# Side-chain swaps in a nanobody against an HD domain-containing protein

The target was an HD domain-containing protein from Clostridiaceae.

Target sequence: MNKESKLMLSALNFEEGHNRRSNHILKVYALAKTIADCEGLSEKEKLVLHASAILHDIGIKICKEKYGDASQELQRKEAPLLAREFLKNAGYEEKAIHRILYLIKMHHSYEKIDRMDFQILVEADLMINVFEEGYYEIGLDRMKEIIKTRTGKDLLHNFLKTKLIS

Starting nanobody: QVQLQESGGGLVQAGGSLRLSCAASAAIFRFYTMGWYRQAPGKERAAAAAADPEGDTYAADSVKGRFTISRDNAKNTVYLQMNSLKPEDTAVYYCAALSDWLGKILYWGQGTQVTVSS

Backbone model:
Amino acid sequence: MNKESKLMLSALNFEEGHNRRSNHILKVYALAKTIADCEGLSEKEKLVLHASAILHDIGIKICKEKYGDASQELQRKEAPLLAREFLKNAGYEEKAIHRILYLIKMHHSYEKIDRMDFQILVEADLMINVFEEGYYEIGLDRMKEIIKTRTGKDLLHNFLKTKLIS
Amino acid sequence: QVQLQESGGGLVQAGGSLRLSCAASAAIFRFYTMGWYRQAPGKERAAAAAADPEGDTYAADSVKGRFTISRDNAKNTVYLQMNSLKPEDTAVYYCAALSDWLGKILYWGQGTQVTVSS
Repeated sequence: MNKESKLMLSALNFEEGHNRRSNHILKVYALAKTIADCEGLSEKEKLVLHASAILHDIGIKICKEKYGDASQELQRKEAPLLAREFLKNAGYEEKAIHRILYLIKMHHSYEKIDRMDFQILVEADLMINVFEEGYYEIGLDRMKEIIKTRTGKDLLHNFLKTKLIS
Repeated sequence: QVQLQESGGGLVQAGGSLRLSCAASAAIFRFYTMGWYRQAPGKERAAAAAADPEGDTYAADSVKGRFTISRDNAKNTVYLQMNSLKPEDTAVYYCAALSDWLGKILYWGQGTQVTVSS
């Protein structure tokens, strides 16, 4: 079985059918994959990005259970530890694991974006967050600053043009 | 503009019970995890309980089994039922709206005082 498919199944099983978190994983994964393909990322870059998208919010459940809270600081502490185990069990190599854990740990720190894998993860995550939580008005100017890929900008433009009323 | 409004605080004897309420706008209630935070005198604000839009609930270890959070979707209101209260529970209790995906609190209420006398 493909490593990526094993990883996706493991993440979905861990979420135990939680509707919002399971759907969020699937949506961010699909959008990140789409943007990466349109932007012409290498297979090596895609391997890292796809795994990062699957696992980027994996810390939310455990933080809520342990602390009653899922702040960025708590997630940065908990998520890498959990994600490493999922990645090892799915058969990812250590070099890829180190990059994936960095993306997971830092995905809320937009000033840390250094390469296209990280950039696309953030673009996909932000757009899905706005679609799901409806806070685009609060964060719109910020999103325009952060989203830099041509594919991401086109998607954001389409999103705003439709005026997702909901 | 007020996005979150707490009520239900007050003075109660140790061993007693109290129920806090937090009314939210429909937009906030629909999208965000609603949480209760508390700040005891001289201490930092700390999480007490949370309920996500799906209705899953969480509680900090210090209040587990004594505090129960619930949501009333018809009223866009979350409640914190506090039982077996102790003087250590004395604090200002704040309602908050948390974005799970951003991992941060977007809105705070003004707070309501809970005082537990021995």

All structures, and the effect of every swap, were inferred from computation rather than measured.

## 1. Phe31→Thr, Glu54→His and Ser99→Asn

The mutant carrying Phe31→Thr, Glu54→His and Ser99→Asn showed reduced predicted binding relative to the starting design, which remained the template for further swaps. Originally, Phe31 in CDR1 lay against target Glu133 and Gly134, Glu54 in CDR2 against target Arg20, and Ser99 in CDR3 hydrogen-bonded to target Glu133. The mutant could not be placed reliably, and no single swap could be blamed.

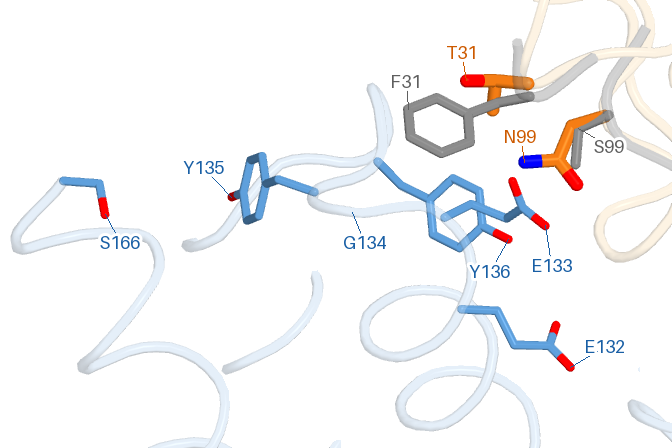
Phe31→Thr and Ser99→Asn near target Glu133 and Gly134, with old side chains gray, new ones orange and target residues blue. Here and below, any dashes link polar atoms that lie close in one sampled model; the text goes by what most predictions agree on, which may be fewer bonds.

## 2. Leu102→Asn

Should Leu102→Asn be made, the prediction ran, recognition would deteriorate sharply. This CDR3 leucine had bonded to target Gln72 through its backbone. Asparagine could in principle do the same, so that contact did not explain why the mutant lacked a dependable pose.

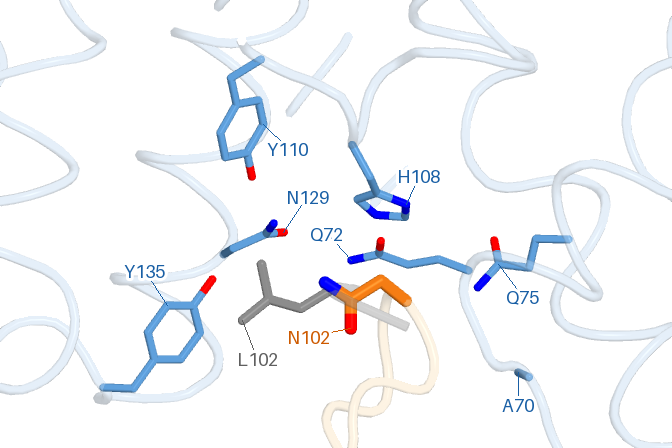
Leu102→Asn laid onto the template's pose, near target Gln72, His108 and Asn129.

## 3. Trp101→His

Trp101→His gave a binder predicted to be tighter, and it became the template. In CDR3, tryptophan had spread across target Arg20, Arg21, His24, Ile60, Asn129 and Glu133 and hydrogen-bonded to Glu132. Histidine stayed against target Arg21, His24 and Ile60, kept the backbone bond to His108 and hydrogen-bonded to Asp57.

In CDR2, Asp52 gained a salt bridge to target Lys64, and Glu54 met target His18 and Asn19. The smaller, more polar ring may have suited this charged site better and let the neighbouring loop settle closer.

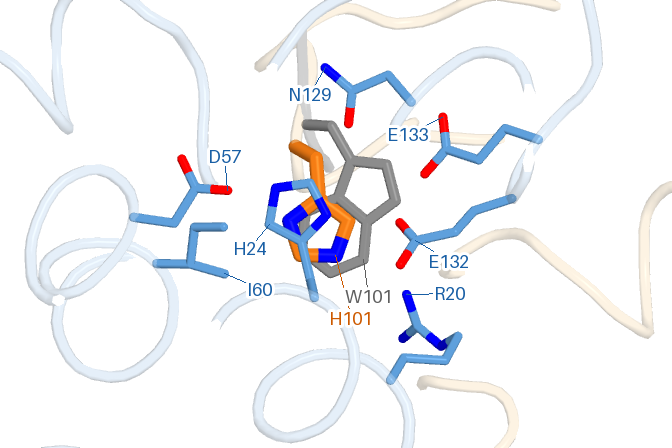
Trp101→His among target Arg20, His24, Asp57 and Ile60.

## 4. Asp100→Lys

In the Asp100→Lys mutant, predicted recognition was far poorer. Asp100 in CDR3 had formed salt bridges with target Arg20 and Lys64, touched Ile60 and bonded through its backbone to Gln75. No trustworthy complex emerged with lysine, probably because it put a positive charge beside two basic target side chains.

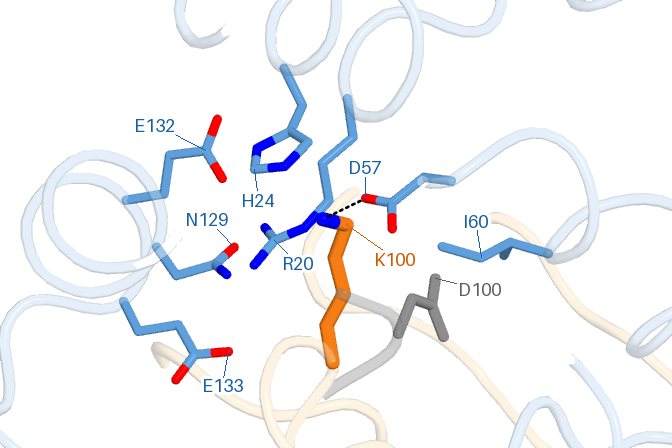
Asp100→Lys with target Arg20, Ile60 and Glu133.

## 5. Asp56→Glu

When Asp56→Glu was introduced into the template, modelled binding weakened. The CDR2 aspartate had only grazed target His18, whereas the longer glutamate rested on it and formed a salt bridge with Arg21. Meanwhile, binder Asp100 lost its bridge to target Arg20, so the new ion pair may have cost a more useful one.

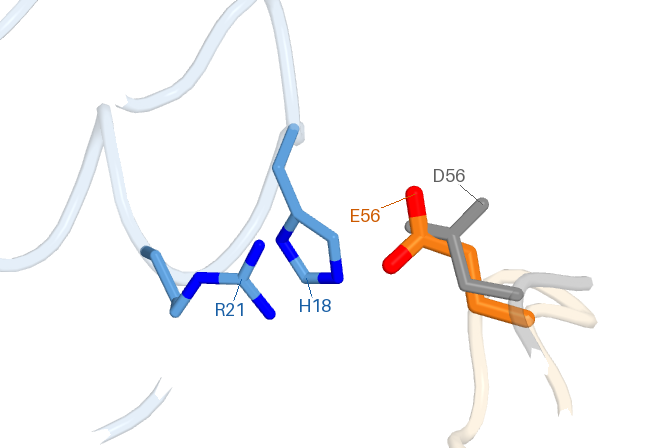
Asp56→Glu beside target His18 and Arg21.

## 6. Asp52→Glu, Asp100→Glu and Leu102→Asp

The mutant combining Asp52→Glu, Asp100→Glu and Leu102→Asp showed improved predicted binding, and all three swaps entered the template. Glu52 kept the hydrogen bond to target His18 and the salt bridge to Lys64, and added a bridge to Arg21, plausibly through its greater reach. Glu100 held target Lys64 but gave up Arg20, Ile60 and Gln75. Asp102 retained the backbone bond to target Gln72 without leucine's contact with Asn129.

Elsewhere, binder Glu54 gained a hydrogen bond to target Asn19 and binder Tyr58 met target Gly68, while binder Thr33 and Tyr37 lost hydrogen bonds. This mutant alone could not apportion the credit.

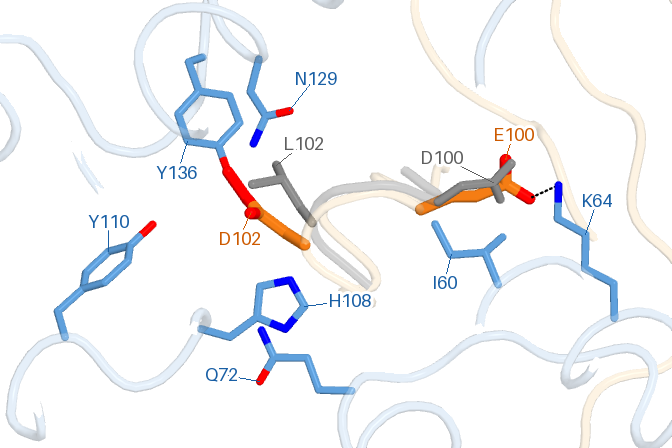
Asp100→Glu and Leu102→Asp near target Lys64, Gln72 and Asn129.

## 7. Tyr58→Arg, Glu100→Asn and Asp102→Val

Should Tyr58→Arg, Glu100→Asn and Asp102→Val be made together, recognition was expected to deteriorate greatly. Tyr58 in CDR2 had rested on target Lys64 and Gly68, Glu100 had paired with that same lysine, and Asp102 had bonded to target Gln72. The mutant's position was unresolved. Removing two acids and adding a base plausibly clashed with this basic surface, although the individual effects were inseparable.

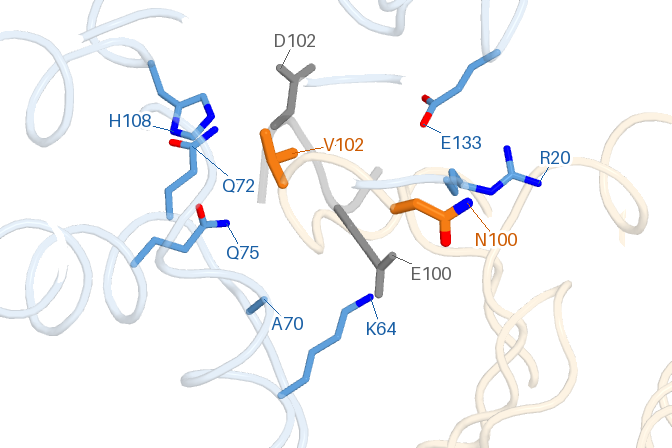
Glu100→Asn and Asp102→Val with target Arg20, Lys64 and Gln72.

## 8. Glu54→Trp

Glu54→Trp yielded a binder predicted to be much looser than the template. Glu54 had hydrogen-bonded to target Asn19 and lain against both it and Arg20. The bulky, uncharged indole may have fitted this polar patch poorly, but there was no reliable structure to confirm it.

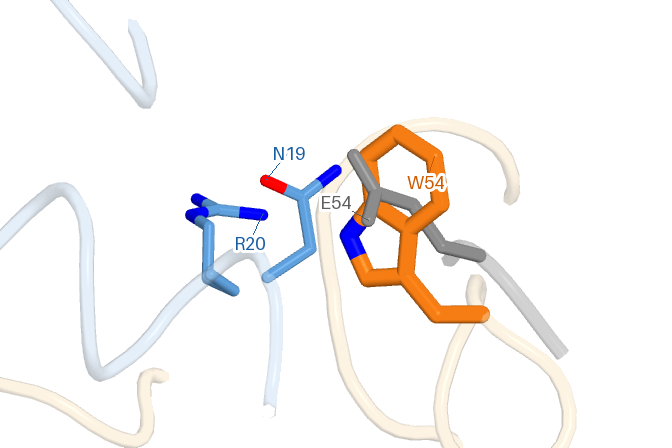
Glu54→Trp beside target Asn19 and Arg20.

## 9. Asp102→Met

In the Asp102→Met mutant, computed recognition was poorer. Methionine kept the backbone bond to target Gln72 and added contacts with Asn129 and Tyr136. Binder Tyr37 and Glu100 regained their links to target Asp69 and Arg20, respectively, but CDR2 lost its hydrogen bond to target Asn19 and its contact with Gly68. Those losses may have outweighed the extra packing.

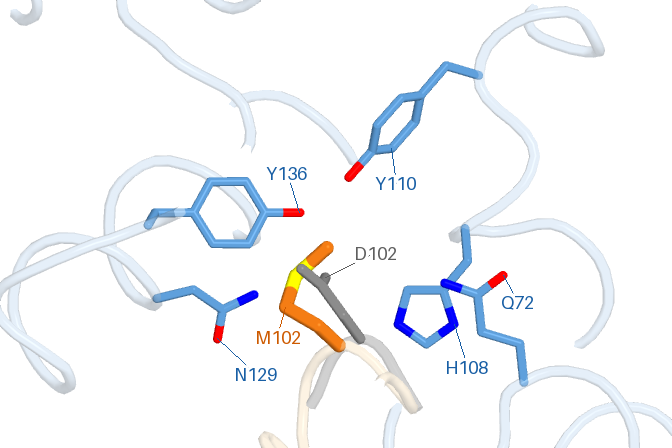
Asp102→Met near target Gln72, Asn129 and Tyr136.

## 10. Phe31→Lys, Ser99→Glu and Glu100→Val

When Phe31→Lys, Ser99→Glu and Glu100→Val were introduced, predicted binding weakened severely, leaving no credible pose. Binder Phe31 and Ser99 had both contacted target Glu133, which a glutamate at 99 might repel. Valine at 100 could not sustain the salt bridge to target Lys64. Either change, or the new lysine in CDR1, could have contributed.

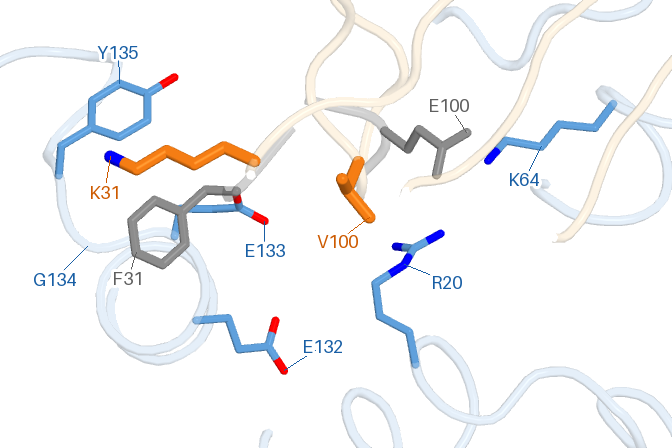
Glu100→Val and Phe31→Lys with target Arg20, Lys64 and Glu133.

## 11. Phe31→Leu

The Phe31→Leu mutant showed improved modelled binding and became the template. Leucine kept the backbone bond to target Arg20 and the contact with Glu133, but no longer touched Gly134. New backbone hydrogen bonds joined binder Arg30 to target Arg20 and binder Glu100 to target Glu133, while some contacts lapsed, including the bond from binder His101 to target His108. A smaller hydrophobic side chain may have let the loops sit more favorably.

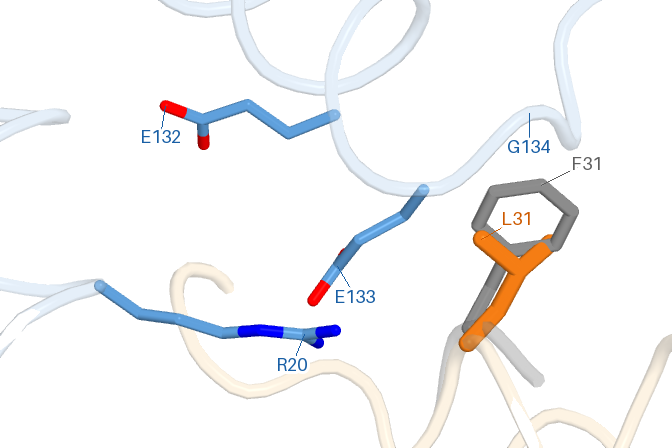
Phe31→Leu near target Arg20, Glu133 and Gly134.

## 12. Arg30→Asn

Should Arg30→Asn be made, recognition was predicted to continue about unaltered, so the template kept arginine. This CDR1 position lost its backbone bond to target Arg20 and had no stable contact left. Binder Thr33 and Glu54 formed hydrogen bonds to that arginine instead, perhaps compensating, although Glu54 gave up its bond to target Asn19.

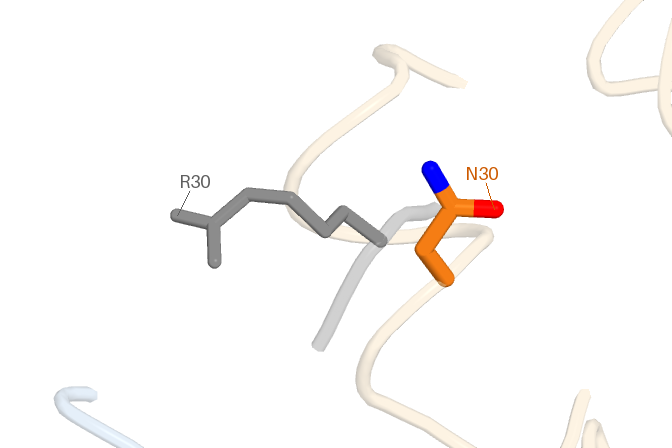
Arg30→Asn, with no target residue near enough to be drawn.

## 13. Pro53→Gly, Tyr58→Trp and His101→Ser

Pro53→Gly, Tyr58→Trp and His101→Ser together gave a binder computed to be far looser, with an uncertain placement. Pro53 had lain on target Arg20 and Tyr58 on target Lys64 and Gly68. His101 had nestled against target Arg20, Arg21 and His24, by now hydrogen-bonding to Glu132. A more flexible CDR2, added bulk at 58 and loss of the ring at 101 were all possible causes.

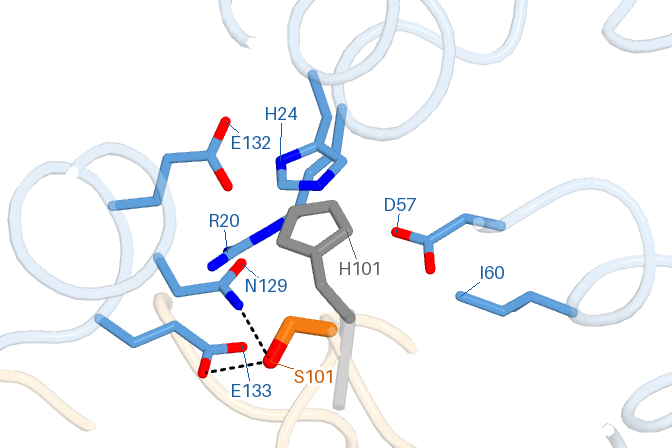
His101→Ser among target Arg20, His24 and Glu132.

## 14. His101→Lys

In the His101→Lys mutant, predicted recognition was much poorer, and no convincing complex formed. Lysine might have paired with target Glu132, histidine's hydrogen-bond partner. However, its flexible, positive side chain was probably a poor substitute for a flat, largely neutral ring beside target Arg20 and Arg21.

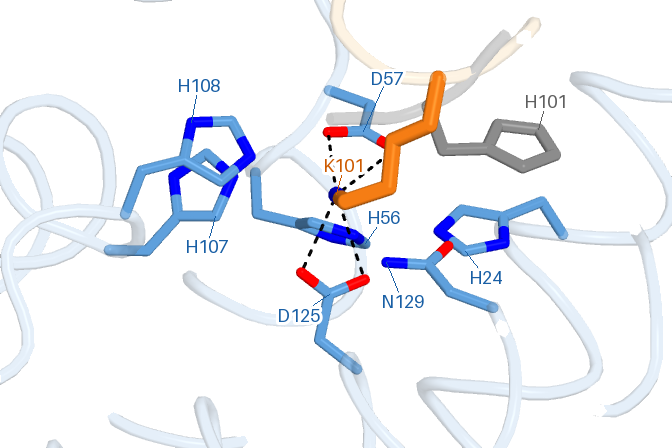
His101→Lys near target His24, Asp57 and His108.

## 15. Asp102→Leu

When Asp102→Leu restored the original residue, predicted binding weakened, and aspartate stayed. In this template, Asp102 touched target His108 and hydrogen-bonded to Tyr135 as well as Gln72. Leucine kept only the backbone bond to target Gln72. Binder Tyr37 regained target Asp69, but CDR1 lost hydrogen bonds to target Arg20 and Glu133.

This reversal isolated a benefit of aspartate. Since asparagine had fared badly, albeit in an earlier template, the advantage may have lain in the charge rather than in polarity alone.

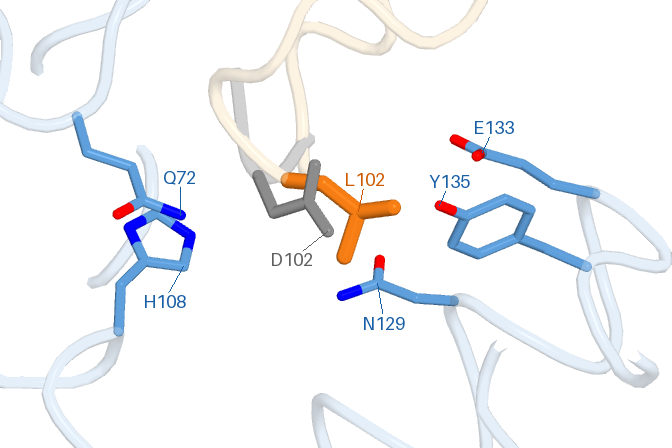
Asp102→Leu beside target Gln72, His108 and Tyr135.

## What the predictions favored

The best design was mutant 11, carrying Phe31→Leu, Asp52→Glu, Asp100→Glu, Trp101→His and Leu102→Asp. It was predicted to bind far better than the start, with a confidently modelled interface.

Final sequence: QVQLQESGGGLVQAGGSLRLSCAASAAIFRLYTMGWYRQAPGKERAAAAAAEPEGDTYAADSVKGRFTISRDNAKNTVYLQMNSLKPEDTAVYYCAALSEHDGKILYWGQGTQVTVSS

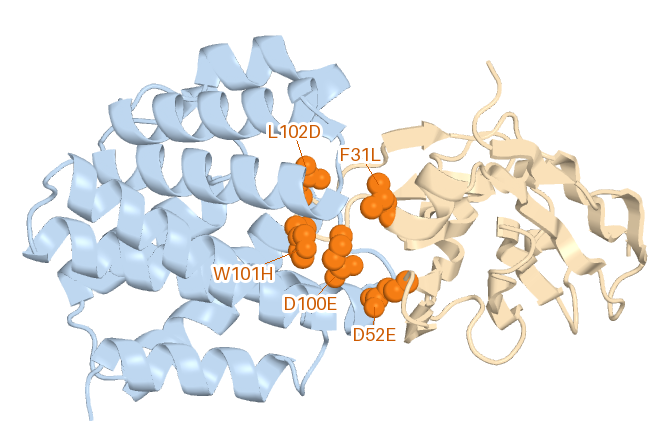
The final complex, with the target pale blue, the binder pale orange and side chains differing from the start as orange spheres.

The predictions favored acids facing the target's basic residues. Binder Glu52 and Glu100 each bridged target Arg21 and Lys64, although neither was tested alone against aspartate, and binder Glu54 hydrogen-bonded to target Asn19. CDR3 did best with a compact histidine ring at 101 and aspartate at 102. In CDR1, leucine was preferred to phenylalanine at 31, while position 30 tolerated asparagine. Binder Tyr32, Pro53, Tyr58 and Ser99 supplied further contacts whose separate worth was untested.

The predictions argued against lysine at 100 or 101, tryptophan at 54, glutamate at 56, and methionine, leucine or asparagine at 102. A new local contact was no assurance of a predicted gain when contacts elsewhere were lost.